# Minibinder substitutions against a bacterial alcohol dehydrogenase/L-iditol 2-dehydrogenase

The binder covers a surface built largely from loops and helices, where aliphatic side chains lie among threonines and charged residues. This surface belongs to a bacterial alcohol dehydrogenase/L-iditol 2-dehydrogenase, and the binder is a helical miniprotein of 94 residues. All structures and outcomes here are computed predictions, not assay results.

Target sequence: MKALVKYGLEDGAVEIREVTEPQLEPGTVLIATRAVGVCGSDIHMLRNGQSWEIALPLVLGHETAGVIAAVADDVSGWQPGDRVVCETAAKICGVCALCRTGRYNLCPEREGYGAIRDGAFGEFLVAEPRVLHRIPDNVSFEQAAMTEPFAVAYTAVVERADIKPGDVVVIQGAGTIGQLAAQMARLRGAGEIVMLGTGIDAARLAKAKELGVDHAIDITAQDATAFVRSLGDGLGAHTVIDATGVSIALKQGLDIVRPYGTIVKVGWGPQPLNFSLDPLVAKAVTLAGSFSHTWTTWEAVLSMFSTGRLETEKVLGGVYPLADWLEAFEAMESGRNIKSVMVFD

Starting binder sequence: GGGGDEEFEKRLRRNLKELTELLMEVTKKVVENGLLDQLPDYLMLVAQNFMASGHMSERDQRIAMEMFNEIMEKLDPDHIDEFLDYLEDKRDEF

The two are predicted to dock like this:
């Protein structure tokens, strides 16, 4: 089958190759892919800037929507023709305290599609029933391919933060996750949503305003802390969602957050912190990490797609055949697209 | 071989030049908008964002971070014109 493969540890070591089709195994289903979202992490791997462990050669992609093509004899409850999305946690141990308490996304033995295991940018993917969710009849494959990034945002904003109606919420980072986090903050009843970016985010900040963010601020053009303190009761943001790829953003978040407020970090930033966390202590701030998602977040996102509670059409910047994968990646990298989706016939 | 090393050096030089130009642009904009007291943090944020954008390998990121740290040692808010001159000279090295 044709697939998008990272074959080396240098910038640009990604190309379409013929690979062995994944085989149906006991306890699994075979998914014929229909739509696969492009993630910022795929772009990092294209440029060889990834900070996480990967296996090589590697089929990229982990934002999967498709149709069950085959079902192993020992699998019940699924049949060929079922429309599904696939969670990213390809392997978990199933027996540790994290798995047993429903936090399997944190399993120490977790292996992800498109990182350690071959991912979804190919014609087929093998999956266990554990990672499957049914696509509602009125949800397209292109919409469903966005379930994974919306689930990341849902986890950060709905589960890891405690947003109350009327709250001032600041979102650091105008990339995909930041845009989706703004929608989740609105659904939680945020009174003011402020998105922060830089001059390179001009197109992304404009898109955020079209999507209903109350204030989109280039931090090099105005004092973001002073602006946020002009909102609400003047004490600062109740919640800061850090959806940036950089560690220094936490310093700005600590300036902006109110005393007794919450910062949720969902963006990966491998750079060491080179500043004191005394402001964390002085303000009694909660700093919470957010990683991936679980079964309930996927079901919630799909339900919200089905009921029209999430804006997906304005988020979907482009749909591309596998042959145009580089254009799809570059459109996200440049900020022209919030989300690129690859399609398969 | 030598061809691979030459391509690596061209990419590294381009990235270092682009980072330096970005730091110059941010410095000018921050000064024009009266945000000079925030300049060190904004330069760090922009540099880290540039290096994290997926344009650079891990090796190139380390080299760029070393250059950035050297640049930041020259930052003196009371002499910002001298800092901009330093950045122009640095850019022209590439």
């Amino acid at each position: 089958m044709k697939a998008l493969v990272k074959y080396g540890l240098e910038d640009g070591a990604v190309e379409i190759r013929e690979v062995t089709e994944p085989q149906l195994e006991p306890g699994t289903v075979l998914i014929a892919t229909r739509a696969v979202g492009v993630c910022g992490s795929d772009i990092h791997m294209l440029r060889n800037g990834q900070s996480w462990e990967i296996a090589l050669p590697l089929v990229l992609g982990h934002e999967t929507a498709g149709v069950i093509a085959a079902v192993a004899d020992d699998v019940s409850g699924w049949q060929p023709g079922d429309r599904v999305v696939c969670e990213t946690a390809a392997k978990i141990c199933g027996v540790c305290a994290l798995c047993r308490t429903g936090r399997y996304n944190l399993c120490p033995e977790r292996e992800g599609y498109g990182a350690i295991r071959d991912g979804a940018f190919g014609e087929f993917l093998v999956a266990e029933p554990r990672v499957l969710h049914r696509i509602p009849d009125n949800v397209s494959f292109e919409q469903a391919a966005m379930t994974e990034p919306f689930a990341v945002a849902y986890t950060a904003v709905v589960e890891r933060a405690d947003i109350k109606p009327g709250d001032v919420v600041v979102i650091q980072g105008a990339g995909t996750i930041g845009q989706l986090a703004a929608q989740m903050a609105r659904l939680r009843g945020a009174g003011e949503i402020v998105m922060l970016g830089t001059g390179i985010d001009a197109a992304r900040l404009a898109k955020a305003k079209e999507l209903g963010v109350d204030h989109a601020i280039d931090i090099t053009a105005q004092d973001a802390t002073a602006f946020v303190r002009s909102l609400g009761d003047g004490l600062g943001a109740h919640t800061v969602i850090d959806a940036t790829g950089v560690s220094i953003a936490l310093k700005q978040g600590l300036d902006i957050v109110r005393p007794y407020g919450t910062i949720v970090k969902v963006g990966w930033g491998p750079q060491p912190l080179n500043f004191s966390l005394d402001p964390l202590v002085a303000k009694a701030v909660t700093l919470a990490g957010s990683f991936s998602h679980t079964w309930t977040t996927w079901e919630a996102v799909l339900s919200m797609f089905s009921t029209g509670r999430l804006e997906t059409e304005k988020v979907l910047g482009g749909v591309y055949p596998l042959a145009d994968w580089l254009e799809a990646f570059e459109a996200m990298e440049s900020g022209r697209n919030i989300k690129s989706v690859m399609v398969f016939d | 071989g030598g061809g691979g090393d030459e391509e690596f050096e061209k990419r590294l030089r381009r990235n270092l030049k682009e980072l330096t130009e970005l730091l110059m642009e941010v410095t000018k904009k921050v000064v024009e908008n009266g945000l000079l007291d925030q300049l060190p943090d904004y330069l760090m944020l922009v540099a880290q964002n540039f290096m994290a954008s997926g344009h650079m390998s891990e090796r190139d990121q380390r080299i760029a971070m070393e250059m950035f740290n050297e640049i930041m040692e020259k930052l003196d808010p009371d002499h910002i014109d001298e800092f901009l001159d330093y950045l122009e000279d640095k850019r022209d090295e590439f």

Each trial makes substitutions in the incumbent, the best design so far, and is compared with it.

## Helix 2 and its flanking contacts

Trial 1 pairs M44E with L45Y in helix 2 and is predicted to be beneficial, so both substitutions enter the incumbent. Binder Glu44 rests against target Ile248, as the methionine did. Binder Tyr45 keeps the leucine's contacts with target Ile219 and Ile248 and also reaches Thr198, Val246 and Ala249. The larger ring plausibly fills this mostly nonpolar patch better, although the trial does not separate the effects of the two substitutions.

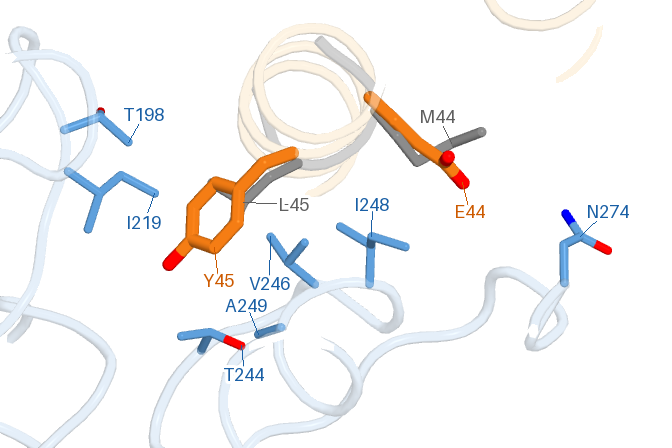
M44E and L45Y, with old side chains in gray, new ones in orange and target residues, including Thr198, Ile219, Val246 and Ile248, in blue. These views use one predicted model apiece and draw its polar contacts as dashes; the discussion ignores those that don't recur across predictions.

In trial 2, H55R in the loop after helix 2 is predicted to be neutral and is not kept. Arginine lies against target Glu333 just as histidine does, without forming the salt bridge its charge might suggest. Elsewhere, binder Glu58 gains a backbone hydrogen bond with target Asn48, while binder Gln38 loses its bond to target Asp223.

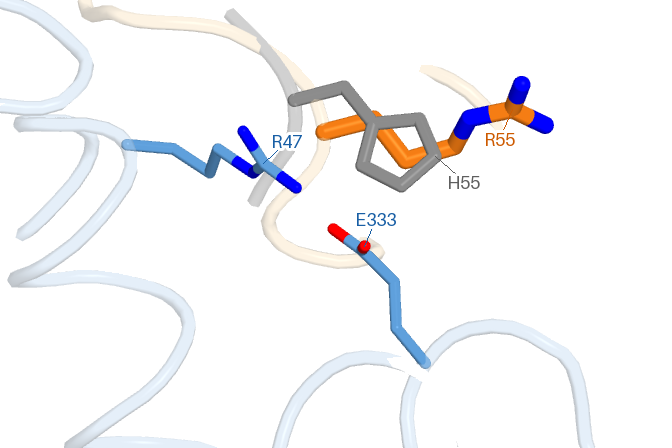
H55R with target Arg47 and Glu333.

Trial 3, V26S in helix 1, ranks higher and becomes the incumbent. Valine and serine both only graze target Thr220, so the local contacts do not explain the result. The binder may settle differently: its Asn33 gains a hydrogen bond to the backbone of target Ala221, its Asn49 bonds to target Thr198, and its Asp41 meets target Ile248. In exchange, binder Gln38, Tyr42 and Gln48 give up some contact.

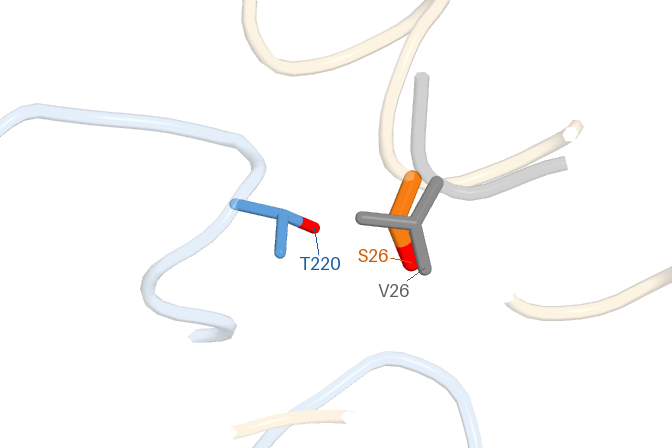
V26S beside target Thr220.

## Helix 2 at the target's Val246 to Ile248 segment

Trial 4 introduces Q48V, which ranks level with the incumbent and is set aside. Binder Gln48 sits against target Val246 and Gln271 and hydrogen-bonds to the backbone of Ser247 and Ile248. Valine retains the packing but cannot make those bonds. They may be worth little overall, since polar groups must shed water to form them.

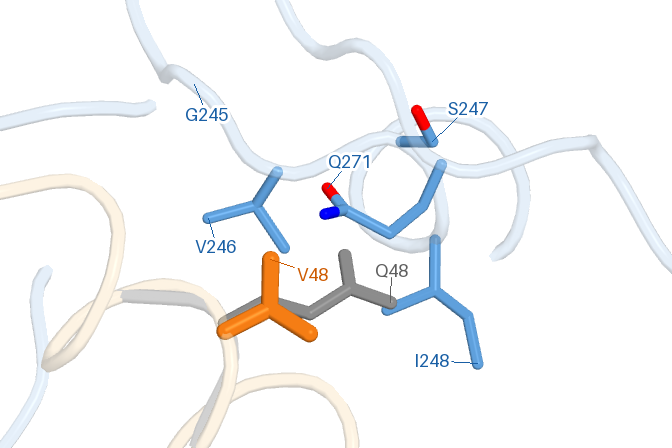
Q48V among target Val246, Ser247, Ile248 and Gln271.

Trial 5 combines Q48E and N49D, with a neutral prediction that leaves the incumbent in place. Binder Glu48 preserves the packing and the bond to target Ser247, but not the bond to Ile248. Binder Asn49 hydrogen-bonds to target Thr198 and Asp201; aspartate keeps the Thr198 bond and adds contact with Ile200, but brings a negative charge close to Asp201. The gains and losses may cancel.

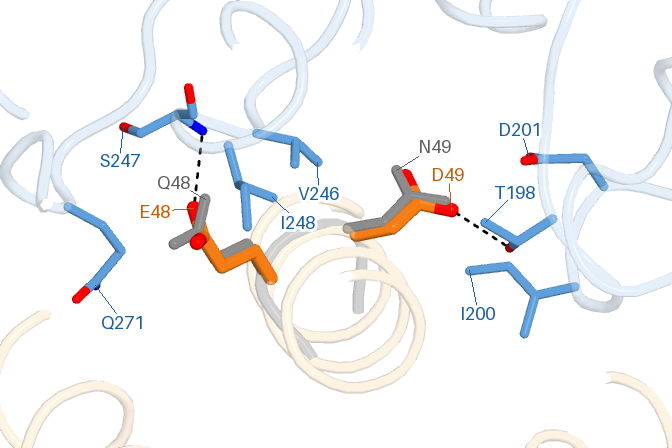
Q48E and N49D with target Thr198, Ile200, Asp201, Val246, Ser247 and Gln271.

With Q48L, trial 6 is expected to bind about as well as the incumbent, and glutamine stays. Like valine, leucine contacts target Val246 and Gln271 without the backbone hydrogen bonds, while packing shifts elsewhere. This again suggests that the bonds are dispensable when a modestly sized side chain covers the spot.

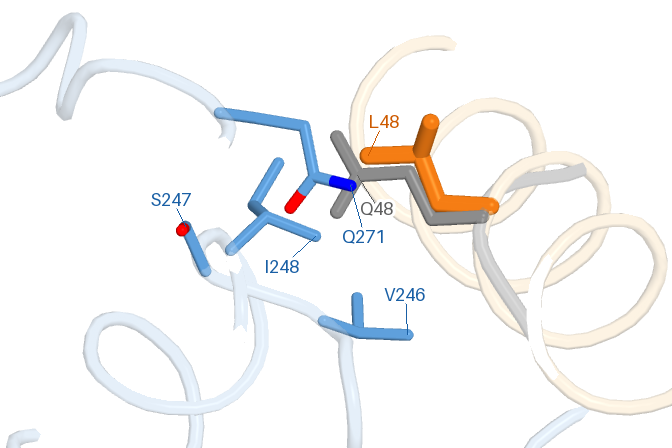
Q48L alongside target Val246, Ser247, Ile248 and Gln271.

## The edges near target Ile219, Glu333 and Ile200

Trial 7, Y42F in helix 2, is predicted to be neutral and is not carried forward. Either ring leans on target Ile219, which implies that the tyrosine hydroxyl contributes little.

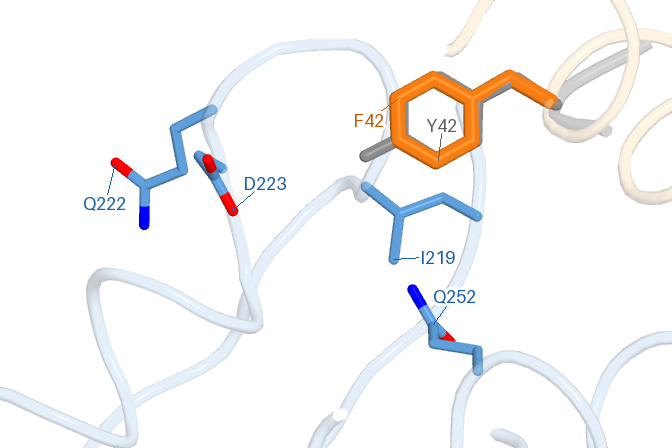
Y42F with target Ile219, Gln222, Asp223 and Gln252.

The loop substitution H55K in trial 8 leaves the ranking about the same, so histidine remains. Lysine touches target Glu333 but, like arginine, forms no salt bridge. A positive charge here appears to offer no advantage, even beside an acidic residue.

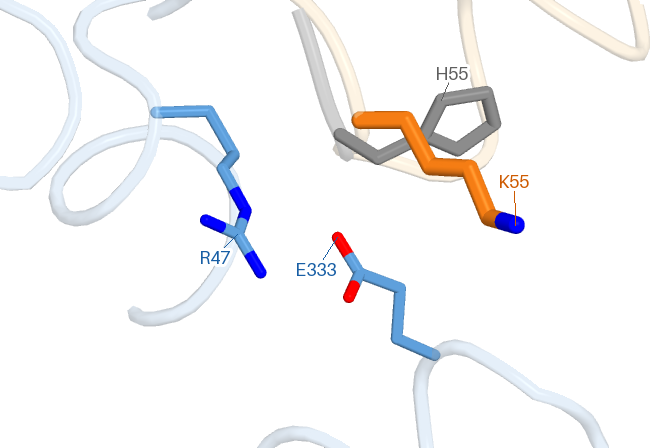
H55K near target Arg47 and Glu333.

Trial 9 places F50L in helix 2 and ranks alongside the incumbent without replacing it. Both side chains make only glancing contact with target Ile200, so the interface probably depends little on this aromatic ring.

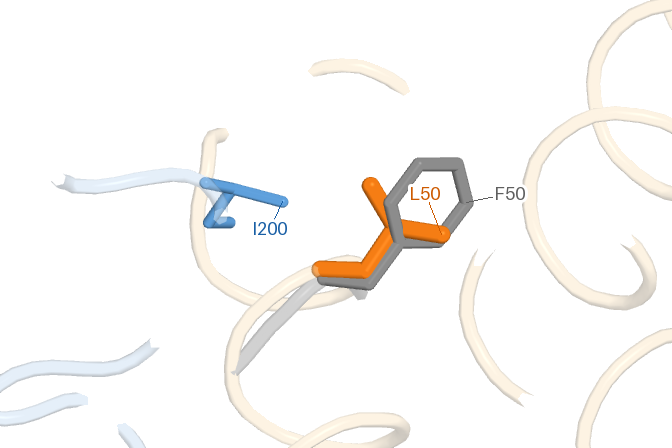
F50L next to target Ile200.

## The Ile219 and Ile248 patch and its rim

In trial 10, Y45R is predicted to be strongly deleterious and is rejected. Binder Tyr45 nestles among target Thr198, Ile219, Val246, Ile248 and Ala249. The arginine variant cannot be placed reliably on the target, so its contacts are unknown. A likely cause is the cost of burying a charged group among largely nonpolar side chains, together with the loss of the ring's packing.

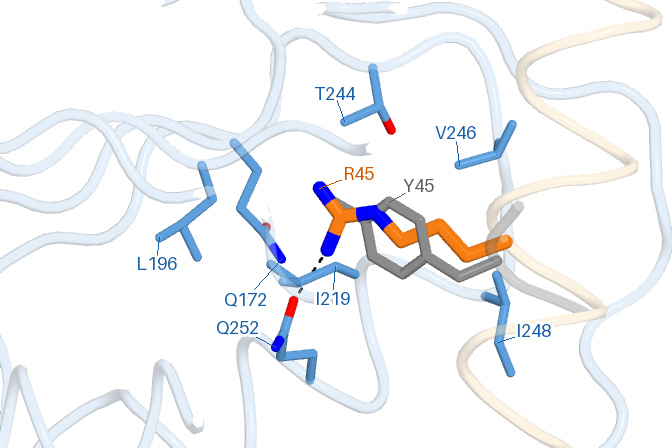
Y45R with target residues including Ile219, Val246, Ile248 and Gln252.

Trial 11 joins K29H in helix 1 to Q48W in helix 2; the result is expected to be a weaker binder and is discarded. Histidine still touches target Thr220 but lacks the lysine's salt bridge to Asp218. Tryptophan contacts target Val246 and Gln271 without glutamine's hydrogen bonds, and binder Leu22 loses contact with target Ile200. Because valine and leucine forgo the same bonds without penalty, the lost salt bridge or tryptophan's bulk is a likelier cause, though neither is tested alone.

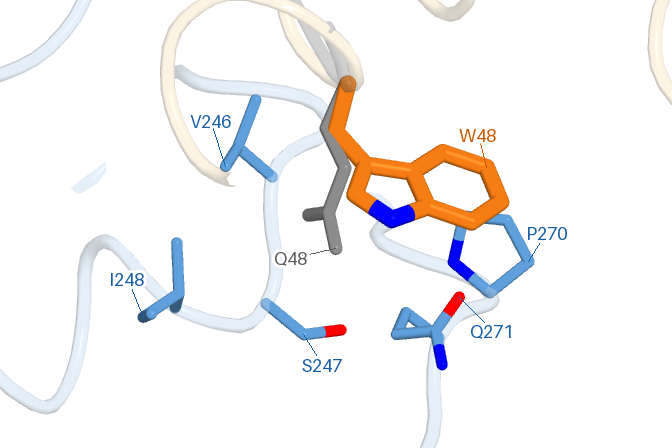
Q48W with target Val246, Ser247, Ile248, Pro270 and Gln271.

Trial 12, Y42I in helix 2, is expected to give a stronger binder and becomes the incumbent. Where tyrosine meets target Ile219, isoleucine meets Thr220. Binder Gln38 also regains its hydrogen bond to target Asp223, while binder Asn33 loses its bond to the backbone of target Ala221. Since phenylalanine is neutral here, the benefit may come from the compact, branched shape rather than from removing the hydroxyl.

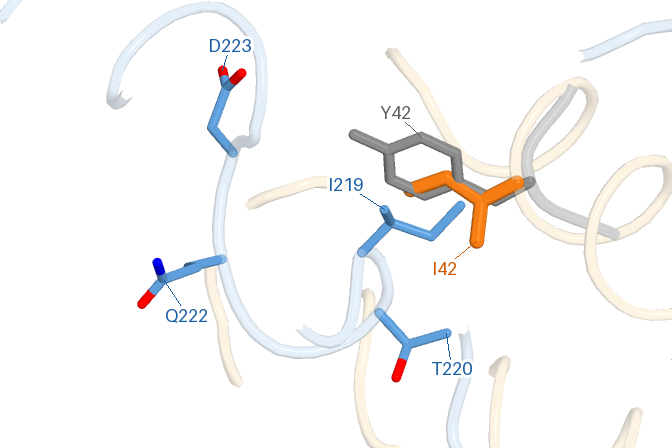
Y42I beside target Ile219, Thr220, Gln222 and Asp223.

## Around target Asp201 and Asp11

Trial 13 makes F8E in helix 1 and N49Y in helix 2, and ranks lower, so neither is kept. Binder position 8 has no persistent target contact before or after. Binder Tyr49 still hydrogen-bonds to target Asp201 and touches Val246, and it adds contact with Ile200, but it loses asparagine's bond and packing with Thr198. The ring may be too large for a site that suits a short polar group.

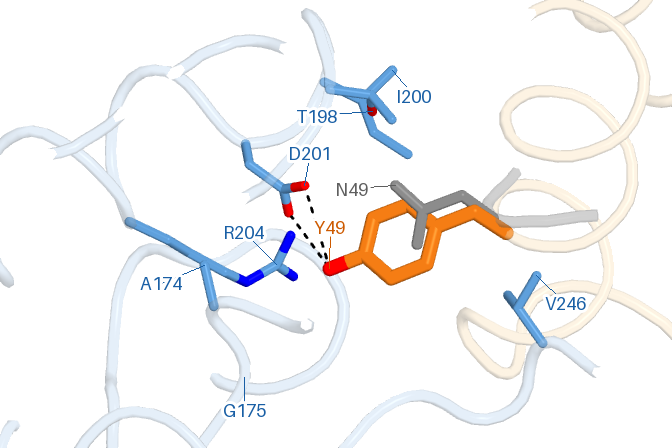
N49Y among target Thr198, Ile200, Asp201, Arg204 and Val246.

Trial 14 tests F8E alone, which is predicted to be neutral and is not adopted. Phenylalanine has no lasting partner on the target, and glutamate merely brushes target Asp11. This points to N49Y as the source of the previous trial's decline.

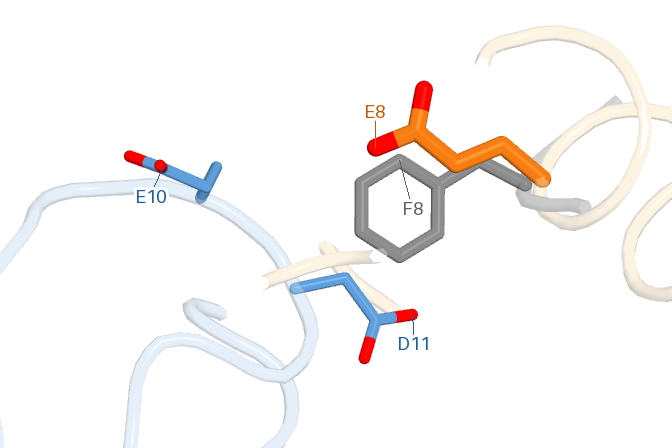
F8E with target Glu10 and Asp11.

In trial 15, S53Q near the end of helix 2 ranks about equal, and the incumbent stands. Serine scarcely reaches target Ile200 and Glu333, whereas glutamine lies against Ile200 and hydrogen-bonds to Asp201 and Arg204. The added contacts may only repay the cost of desolvating and ordering a longer side chain.

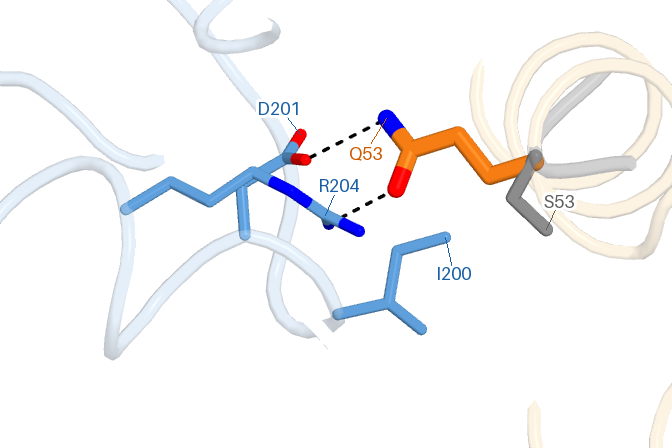
S53Q with target Ile200, Asp201 and Arg204.

## The whole interface

The best design overall comes from trial 12. It carries V26S, Y42I, M44E and L45Y, ranks far higher than the start, and has a confidently predicted interface.

Final binder sequence: GGGGDEEFEKRLRRNLKELTELLMESTKKVVENGLLDQLPDILEYVAQNFMASGHMSERDQRIAMEMFNEIMEKLDPDHIDEFLDYLEDKRDEF

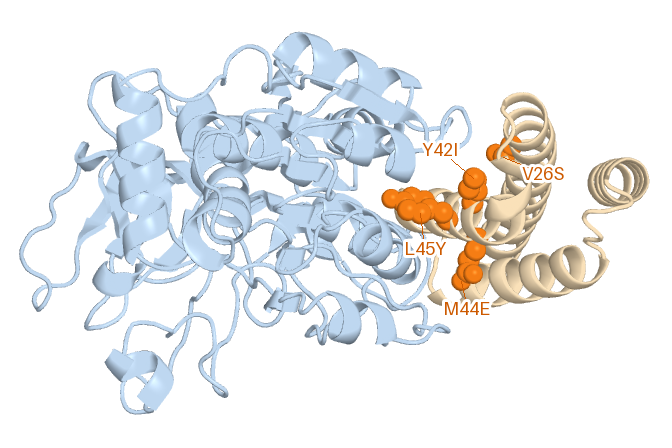
The final complex, with the target in pale blue, the binder in pale orange and the side chains changed by V26S, Y42I, M44E and L45Y as orange spheres.

The predictions favor an interface carried by binder helix 2, with tyrosine at position 45 covering the target's Ile219, Val246 and Ile248 patch. They prefer a branched aliphatic residue to a ring at binder position 42, and a short polar residue at 49 that can bond to target Thr198. Serine ranks above valine at binder position 26 for unclear reasons, while Glu44 is never assessed alone. Around this center, the best design retains salt bridges from binder Lys29 to target Asp218 and from binder Asp41 to target Lys251.

Binder position 48 accepts modestly sized side chains, polar or nonpolar, and positions 8, 50, 53 and 55 are indifferent to the substitutions tried. The predictions argue most strongly against arginine at 45, and also against tyrosine at 49 and the combination of histidine at 29 with tryptophan at 48.